# A minibinder for a Sulfuracidifex metallicus nucleotidyltransferase domain-containing protein

The target, a nucleotidyltransferase domain-containing protein from Sulfuracidifex metallicus, or possibly one domain of it: MLMKEPQNNRESRLSIRQREFMDYVYELCSKYTVILFGSRGRGDFTEESDYDILVIGEGNVPMHQEEWIDVYFVELSSLDKKIEEFHPFVIDSFYEGFPLCDTLKIYDKIKVKVLERVKGFRKDKIGWIKESKK

The starting binder, 93 residues long: QKIFEELLRALKEALKKNKNKSPKELKKIVAKEVVEIIEKNKPSDVQIEELILFALFIFFSYLEENPKFSGPTEESKEEQKELEDEIYEQLDQ

Computed backbone of the complex, before any changes:
Amino acid sequence: MLMKEPQNNRESRLSIRQREFMDYVYELCSKYTVILFGSRGRGDFTEESDYDILVIGEGNVPMHQEEWIDVYFVELSSLDKKIEEFHPFVIDSFYEGFPLCDTLKIYDKIKVKVLERVKGFRKDKIGWIKESKK
Amino acid sequence: QKIFEELLRALKEALKKNKNKSPKELKKIVAKEVVEIIEKNKPSDVQIEELILFALFIFFSYLEENPKFSGPTEESKEEQKELEDEIYEQLDQ
Repeated sequence: MLMKEPQNNRESRLSIRQREFMDYVYELCSKYTVILFGSRGRGDFTEESDYDILVIGEGNVPMHQEEWIDVYFVELSSLDKKIEEFHPFVIDSFYEGFPLCDTLKIYDKIKVKVLERVKGFRKDKIGWIKESKK
Repeated sequence: QKIFEELLRALKEALKKNKNKSPKELKKIVAKEVVEIIEKNKPSDVQIEELILFALFIFFSYLEENPKFSGPTEESKEEQKELEDEIYEQLDQ
């Protein structure tokens, strides 16, 4: 009888950090596209790894107090320029990140642009490396 | 990264294919997809928790896109808790 309804059915089994992260990101998802990148977006994280998020939209991002959430805000209008300039947090987010929500409905379109932009480069441990054309 | 891409594709397809199902049935279907991915890929316990977290985000986005946005944020959170419970219930089987 305890097999189907353990005490944990009424509580999230997610960690406190995961719950706080969810609450913060859900607030953002009302207005912004949010993409998780870094080790957690790649899948090579530990329990202690920070959450790195790219937040895309307009206006001011809500403040948070958690040191373990790194927020990178980009205005939608500047996104193409940041891709052209090869800004690592934009490129990494669309190349290897996970879209937590796509309120602006831009993810697929921008990912195509990023995949095109990185042609001739390869990603290694320390960053992006331009491959020899010859 | 492949496992997260597999999850995103599988859940979006399952949600699209089953949009006429009841919320209870939909949660069971989504949970089954998550569990099958976990059983196929055999990720670590930490990765399992993150996969479940991602599934909850995908499901929340689906709920927000289908009901009128101004209504029921608390109701969407309750539906997510029920999905989380269903995933863990199926994992325990």

The site combines a hydrophobic surface, formed by target Phe21, Met22, Val25, Tyr26, Leu36, Phe98 and Leu100, with more polar borders around Ser12 and Arg13 and from Arg40 to Glu47. The binder lays helix 3 across it, with helices 1 and 4 alongside.

All structures and outcomes here are computed predictions, and none has been checked by experiment. Each variant is built on the current lead and compared with it, beginning with the starting binder.

## Helix 3 and the centre of the site

What does p.Leu53Val + p.Phe54Val do in the middle of helix 3? Predicted binding is essentially unchanged, and the starting binder remains the current lead. Binder Leu53 rests on target Met22, while valine also reaches Leu14 and Gln18. Binder Phe54 covers target Leu36, Phe98 and Leu100, of which valine keeps only Phe98. Smaller hydrophobic residues seem tolerable here, though the two effects may offset each other.

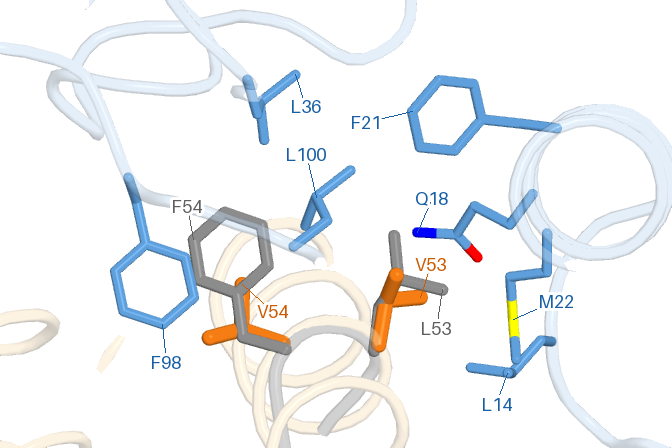
The p.Leu53Val + p.Phe54Val site near target Met22, Leu36 and Phe98, with old side chains gray, new ones orange and target residues blue. Only one of the repeated predictions is pictured each time, with dashes for its possible hydrogen bonds; the text follows the consensus of the predictions, so the two can differ.

How does p.Phe54Pro + p.Leu56Tyr compare? It brings a large predicted loss. The binder can no longer be placed reliably, so the fate of Phe54's hydrophobic contacts and of Leu56's contact with target Met22 is unclear. Proline lacks the backbone NH that a helix needs and may distort helix 3, although the bulkier tyrosine could also contribute.

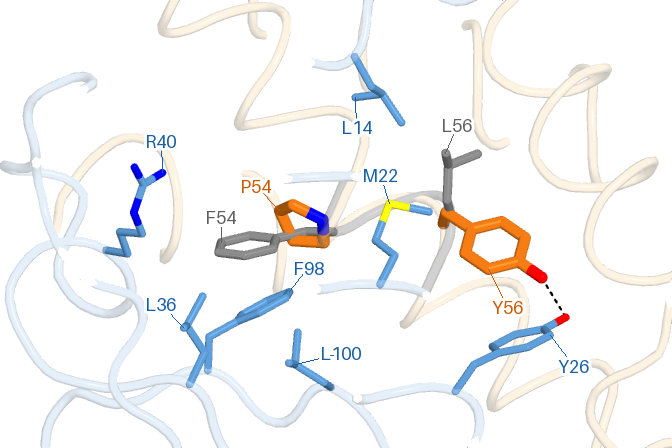
A close-up of p.Phe54Pro + p.Leu56Tyr with target Met22, Leu36, Phe98 and Leu100.

What follows from p.Glu50Trp + p.Phe57Leu? Predicted binding is greatly reduced. In the current lead, binder Glu50 forms a salt bridge with target Arg40, hydrogen-bonds to Tyr51 and lies against Phe45. Binder Phe57 spans target Phe21, Met22, Val25, Tyr26 and Leu100. The variant has no dependable bound arrangement, and either the lost polar group or the lost ring could be responsible.

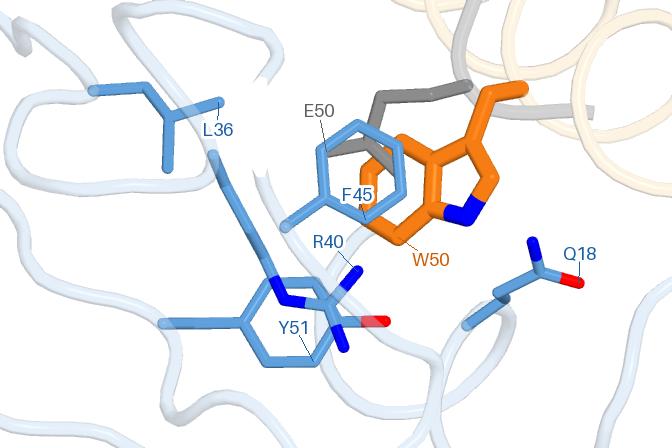
The p.Glu50Trp mutation beside target Arg40, Phe45 and Tyr51.

And p.Glu50Phe + p.Asp92Tyr? The result is a predicted loss. Binder Phe50 lies against target Arg40 and Phe45 but can make neither the salt bridge nor the hydrogen bond. Binder position 92, on helix 4, has no lasting target contact before or after. This suggests that packing alone is a poor substitute for a polar group at position 50.

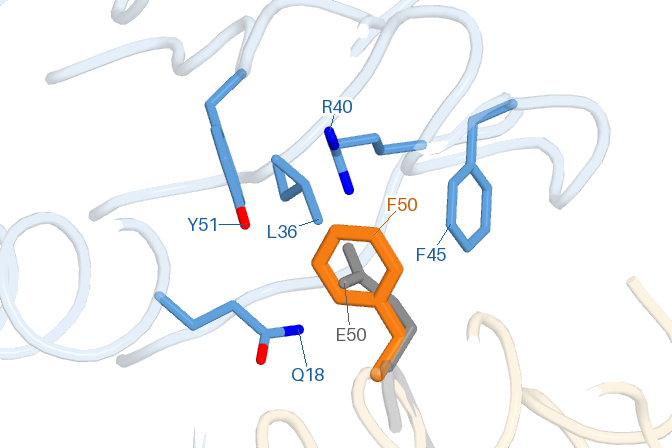
The p.Glu50Phe mutation with target Arg40, Phe45 and Tyr51.

Where does p.Gln47Leu + p.Phe57Met leave the design? Predicted binding is reduced. Binder Leu47 keeps the contact with target Phe45 but gives up glutamine's hydrogen bond to the Gly43 backbone. Binder Met57 holds target Met22, Val25 and Leu100 while losing Phe21 and Tyr26. A flexible chain probably covers this broad patch less well than a ring, but both mutations remove something.

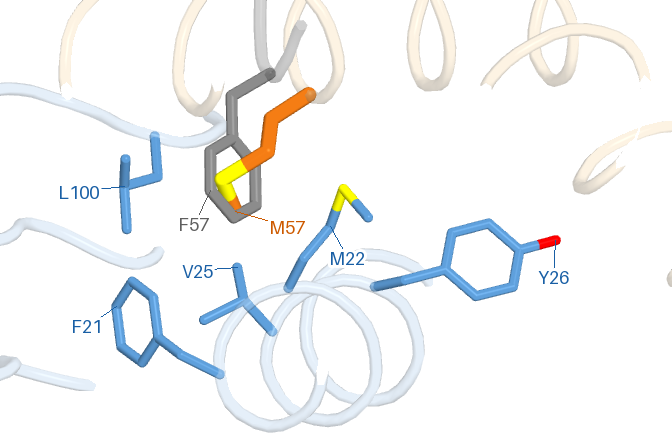
The p.Phe57Met mutation among target Phe21, Met22, Val25, Tyr26 and Leu100.

What about two charge reversals, p.Glu50Lys + p.Glu89Lys? They give a large predicted loss, with no trustworthy placement of the binder. In the current lead, binder Glu89 only grazes target Lys4, whereas Glu50 pairs with target Arg40. Repulsion between the new Lys50 and that arginine is a plausible cause.

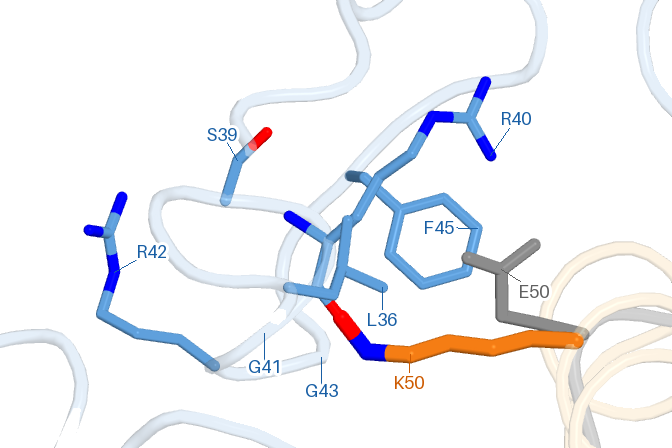
The p.Glu50Lys mutation near target Arg40, Arg42 and Phe45.

## Helix 4 and the borders of the site

How does p.Phe60Met + p.Lys77Arg fare? Predicted binding stays about level, so neither mutation is kept. Binder Met60 meets target Tyr26, as phenylalanine does. Binder Lys77 has no persistent contact, while arginine forms salt bridges with target Asp23 and Glu27 and touches Tyr26. Meanwhile binder Phe57 loses its contact with that tyrosine and Gln80 its hydrogen bond, which may cancel any benefit.

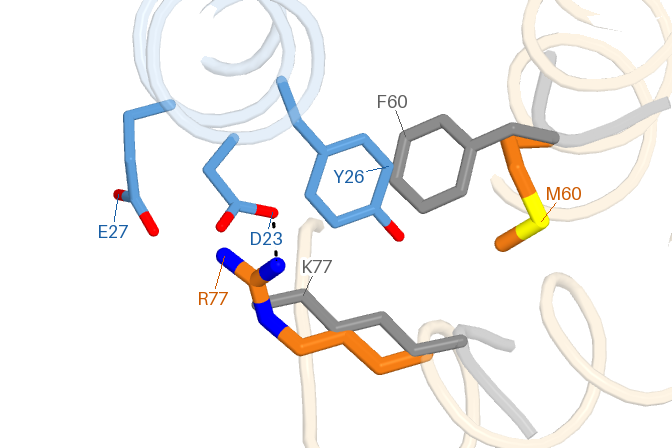
A view of p.Phe60Met + p.Lys77Arg with target Asp23, Tyr26 and Glu27.

What happens with p.Glu84Asp + p.Glu89Ala on helix 4? Predicted binding is reduced. Binder Glu84 hydrogen-bonds to target Ser12 and the Arg13 backbone, but aspartate merely rests against Arg13. Binder Ala89 gives up only a marginal contact. Aspartate keeps the charge and is one carbon shorter, so reach probably matters at position 84.

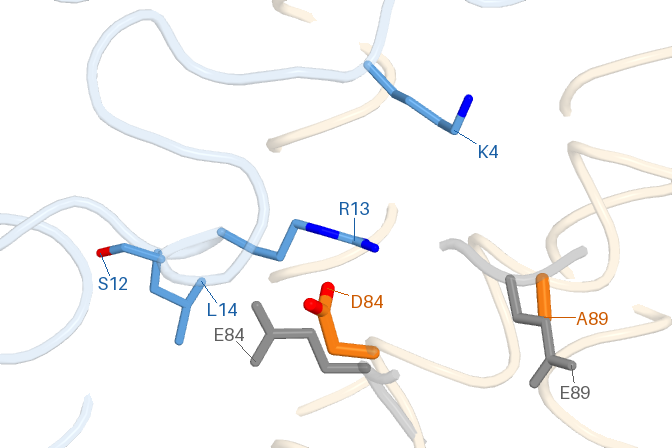
A view of p.Glu84Asp + p.Glu89Ala with target Lys4, Ser12 and Arg13.

What is the effect of p.Val46Tyr + p.Glu84His? It is a large predicted loss. Binder Tyr46 touches target Phe45 and Glu47, just as valine does, so its extra bulk finds no new partner. Binder His84 lies against target Arg13 without either of glutamate's hydrogen bonds. Their loss may contribute, though the contacts do not fully explain so steep a drop.

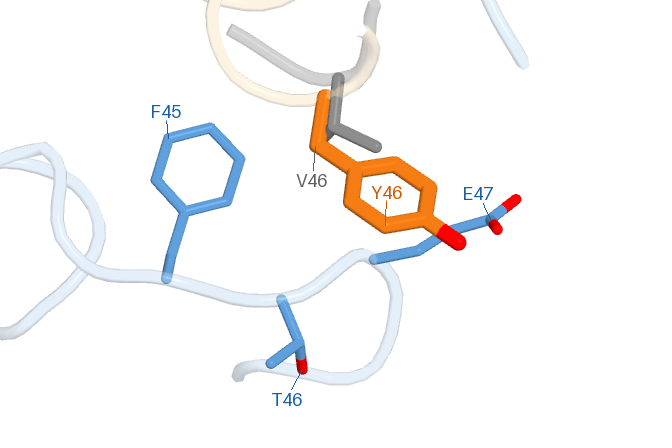
The p.Val46Tyr mutation beside target Phe45, Thr46 and Glu47.

What comes of removing two rings with p.Phe4Ala + p.Phe54Val? Predicted binding is about unchanged, and the current lead stands. On binder helix 1, Phe4 contacts target Gly43 and Phe45, while alanine only brushes Phe98. Binder Val54 again keeps just target Phe98. Neither ring appears essential, so a side chain can make several contacts and still be replaceable.

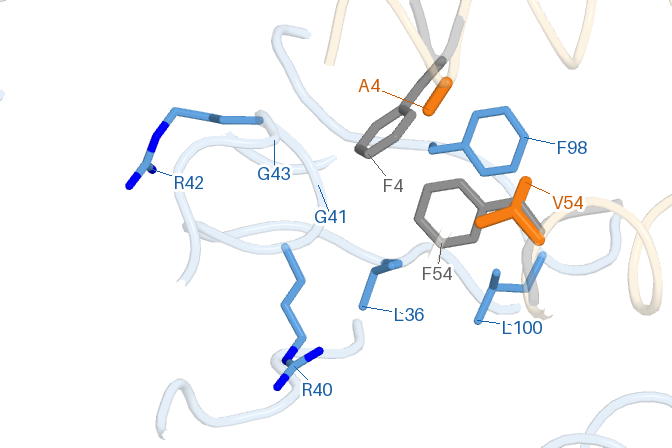
A close-up of p.Phe4Ala + p.Phe54Val with target Leu36, Gly43, Phe98 and Leu100.

## Helix 3 and its neighbours

How does the target take p.Leu53Met + p.Phe57Glu? Predicted binding is reduced. Binder Met53 extends leucine's contact with target Met22 to Gln18 and Phe21. Binder Glu57 retains only target Met22 and Leu100, placing a charge on a hydrophobic surface. The cost of shedding water from that carboxylate could hide any benefit from methionine.

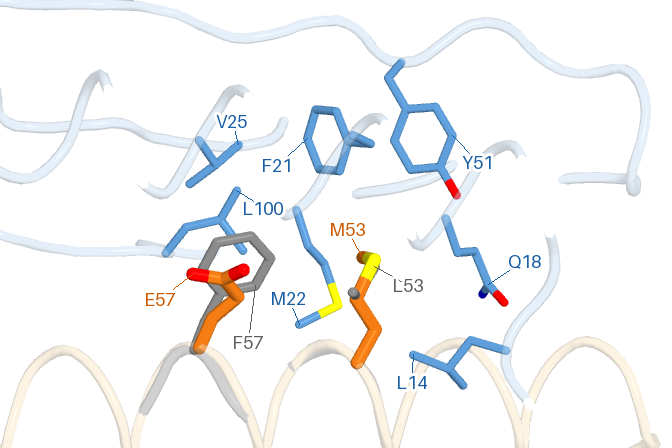
A view of p.Leu53Met + p.Phe57Glu with target Gln18, Phe21, Met22 and Leu100.

What does p.Gln1Asn + p.Glu50Gln change? Predicted binding is improved, and this variant becomes the current lead. Binder Asn1 keeps the same packing and backbone hydrogen bond with target Arg42. Binder Gln50 trades the salt bridge to target Arg40 for a hydrogen bond and packing, keeps Phe45 and loses the bond to Tyr51. Position 50 evidently needs no negative charge. A neutral amide may be easier to bury while still bonding to arginine, although the two mutations are not tested separately.

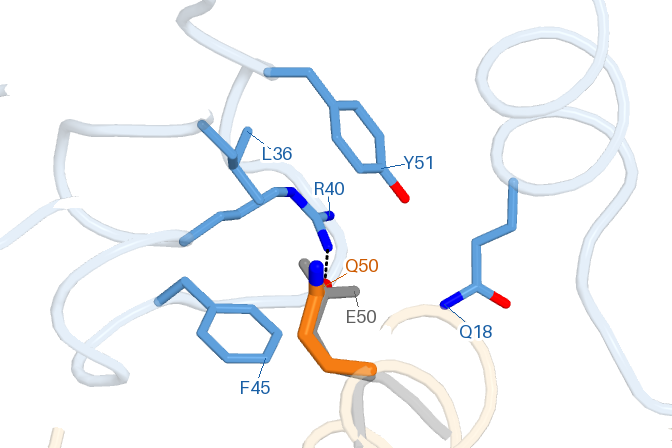
The p.Glu50Gln mutation with target Arg40, Phe45 and Tyr51.

With those mutations in place, what does p.Phe54Trp + p.Phe60His do? It produces a large predicted loss. Binder Trp54, despite its size, keeps target Phe98 and loses Leu36 and Leu100. Valine gives up the same contacts without evident cost, so the awkward fit of a larger ring is a likelier explanation. Binder His60 still meets target Tyr26, but its greater polarity may also count.

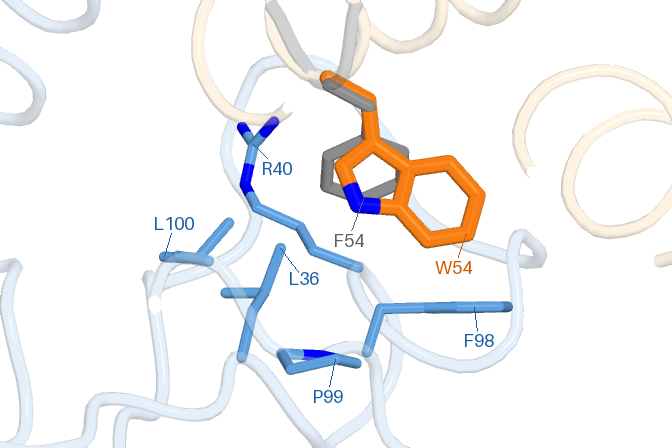
The p.Phe54Trp mutation near target Leu36, Phe98 and Leu100.

And p.Val46Ser + p.Gln50Trp? Predicted binding falls sharply. Binder Ser46 hardly reaches target Phe45 and loses valine's contact with Glu47. Binder Trp50 lies against target Gly43 and Phe45 and bonds to the Arg40 backbone, but glutamine's bond to the arginine side chain is gone. Every variant with an aromatic residue at position 50 loses ground, suggesting that a slimmer polar chain fits better.

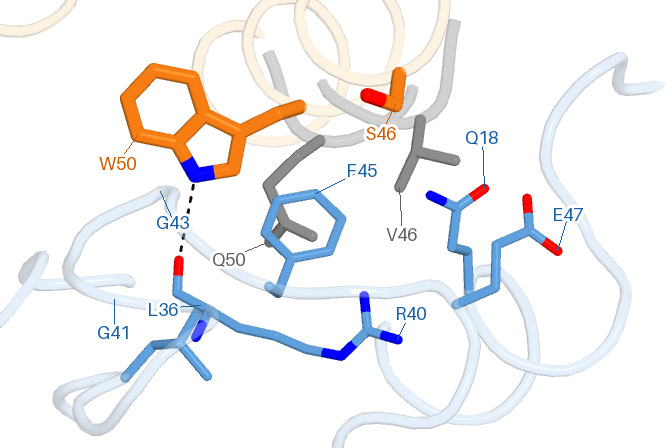
A close-up of p.Val46Ser + p.Gln50Trp with target Arg40, Gly43, Phe45 and Glu47.

What results from p.Glu49Ala + p.Glu84Tyr? Predicted binding is greatly reduced. Binder Glu49 sits against target Gln18, whereas alanine only skims that region. In the current lead, binder Glu84 touches target Leu14 and forms a salt bridge with Arg19. Tyrosine keeps Leu14 and bonds to the Arg13 backbone but cannot replace the charge. Removing two acids beside this arginine-rich stretch probably costs electrostatic attraction.

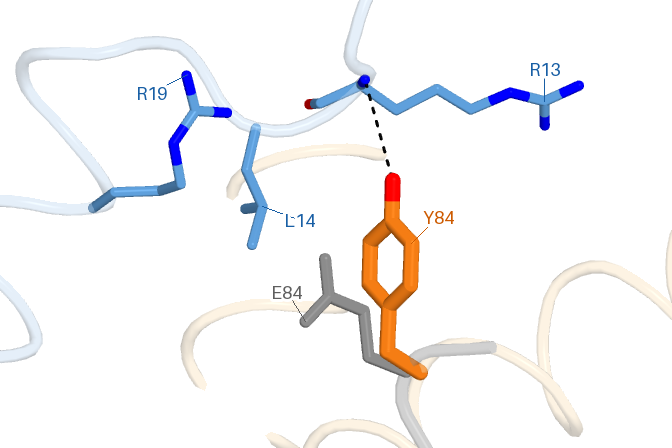
The p.Glu84Tyr mutation beside target Arg13, Leu14 and Arg19.

How does the complex respond to p.Phe57Ala + p.Tyr88Arg? There is a large predicted loss, and the binder shifts on the target. Binder Ala57 keeps only target Leu100, losing Met22, Val25 and Tyr26. Binder Tyr88 leans on target Arg13, while its replacement brings a positive charge close to Arg19. A gap in the hydrophobic centre and repulsion at the border could both contribute.

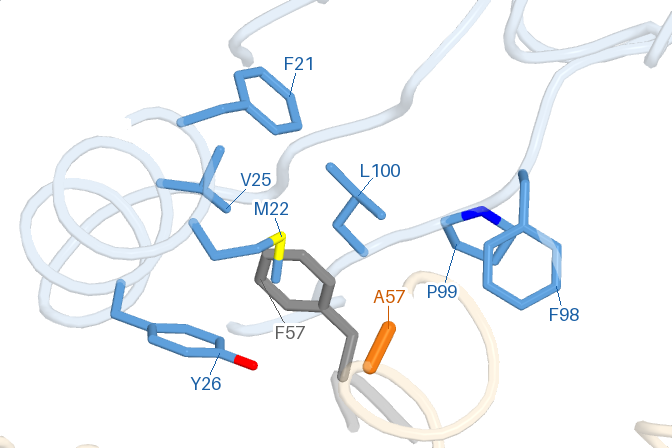
The p.Phe57Ala mutation among target Met22, Val25, Tyr26 and Leu100.

What about p.Phe57Asn + p.Phe60Ala? Predicted binding is much reduced, and no reliable bound structure emerges. In the current lead both binder rings touch target Tyr26, and Phe57 also covers Met22, Val25 and Leu100. A small amide and a methyl group presumably leave too little nonpolar surface to seat this part of the helix.

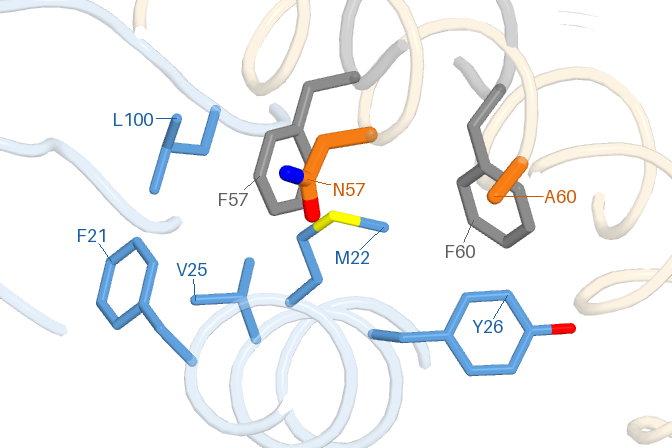
A view of p.Phe57Asn + p.Phe60Ala with target Met22, Val25, Tyr26 and Leu100.

## Along helices 3 and 4

Where does p.Leu53Met + p.Ser61Asn take the design? It yields a large predicted gain and becomes the current lead. Binder Leu53 here contacts target Gln18 and Phe21, and methionine adds Met22. Binder Ser61 scarcely reaches target Leu100 and Cys101, whereas asparagine hydrogen-bonds to the Leu100 backbone and rests against Cys101. Binder Glu49 also gains hydrogen bonds to target Ser15. Both longer side chains seem to close gaps, and neither can take sole credit. Met53 also appears in a losing variant, but there Phe57 is replaced.

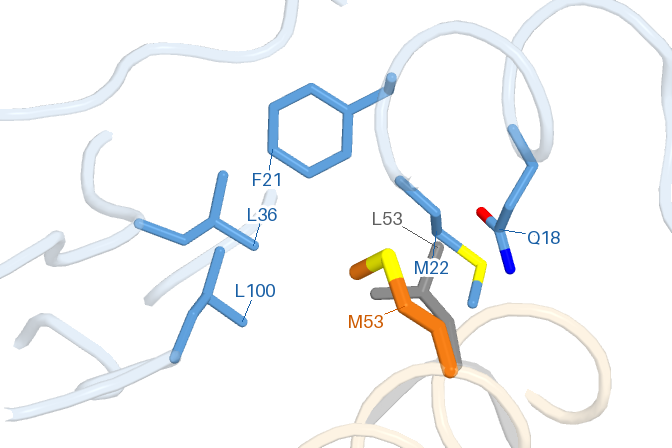
The p.Leu53Met mutation with target Gln18, Phe21 and Met22.

What does p.Gln80Ala + p.Glu89Asp do on helix 4? Predicted binding is improved, and both mutations are carried forward. Binder Ala80 gives up glutamine's hydrogen bond and most of its contact with target Tyr26, while binder Lys77 now settles against that ring. Binder Asp89 forms a salt bridge with target Arg10, where glutamate has no stable partner. The new charge pair may help, as may alanine's preference for helices.

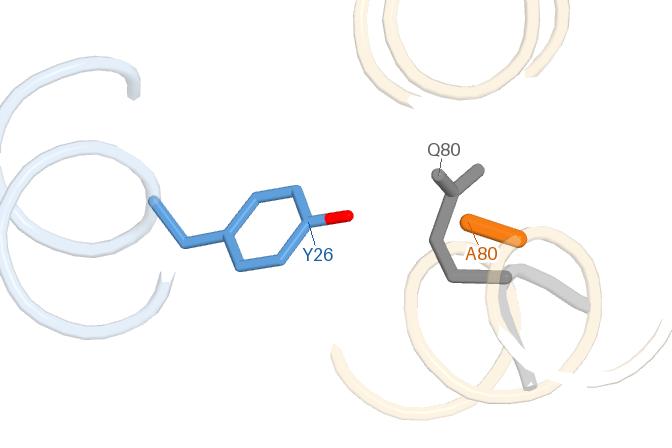
The p.Gln80Ala mutation beside target Tyr26.

## The whole interface

The best design overall carries p.Gln1Asn + p.Glu50Gln + p.Leu53Met + p.Ser61Asn + p.Gln80Ala + p.Glu89Asp. Its predicted binding is greatly improved over the start, and its interface is modelled with confidence.

Its sequence: NKIFEELLRALKEALKKNKNKSPKELKKIVAKEVVEIIEKNKPSDVQIEQLIMFALFIFFNYLEENPKFSGPTEESKEEAKELEDEIYDQLDQ

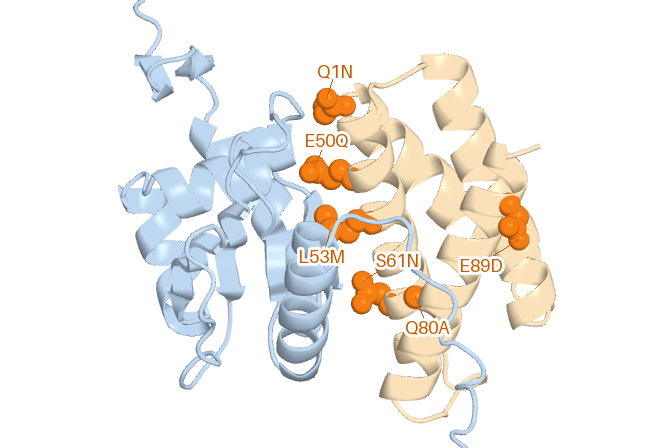
The final complex, with the target pale blue, the binder pale orange and the side chains that differ from the start as orange spheres.

What does this target want from a binder? Since every mutation is tested with a partner, preferences at single positions are inferences. The predictions favor a hydrophobic face on helix 3, centred on binder Phe57 over target Met22, Val25, Tyr26 and Leu100. Every variant replacing that ring shows a predicted loss. Around it, they favor binder Met53, phenylalanine or valine at 54, phenylalanine or methionine at 60, and Val46 against target Phe45.

Beside this face, the predictions favor neutral amides: binder Gln50 for target Arg40, and binder Asn61 for the Leu100 backbone. Toward the target's stretch from Arg10 to Arg19 they favor acids, with binder glutamates at 49 and 84 and aspartates at 85, 89 and 92. Binder positions 4 and 80 can apparently be small.

The predictions argue against proline or tryptophan at binder position 54, small or polar residues at 57, aromatic residues or lysine at 50, shortening or neutralizing Glu84, and placing positive charge next to the target's arginines.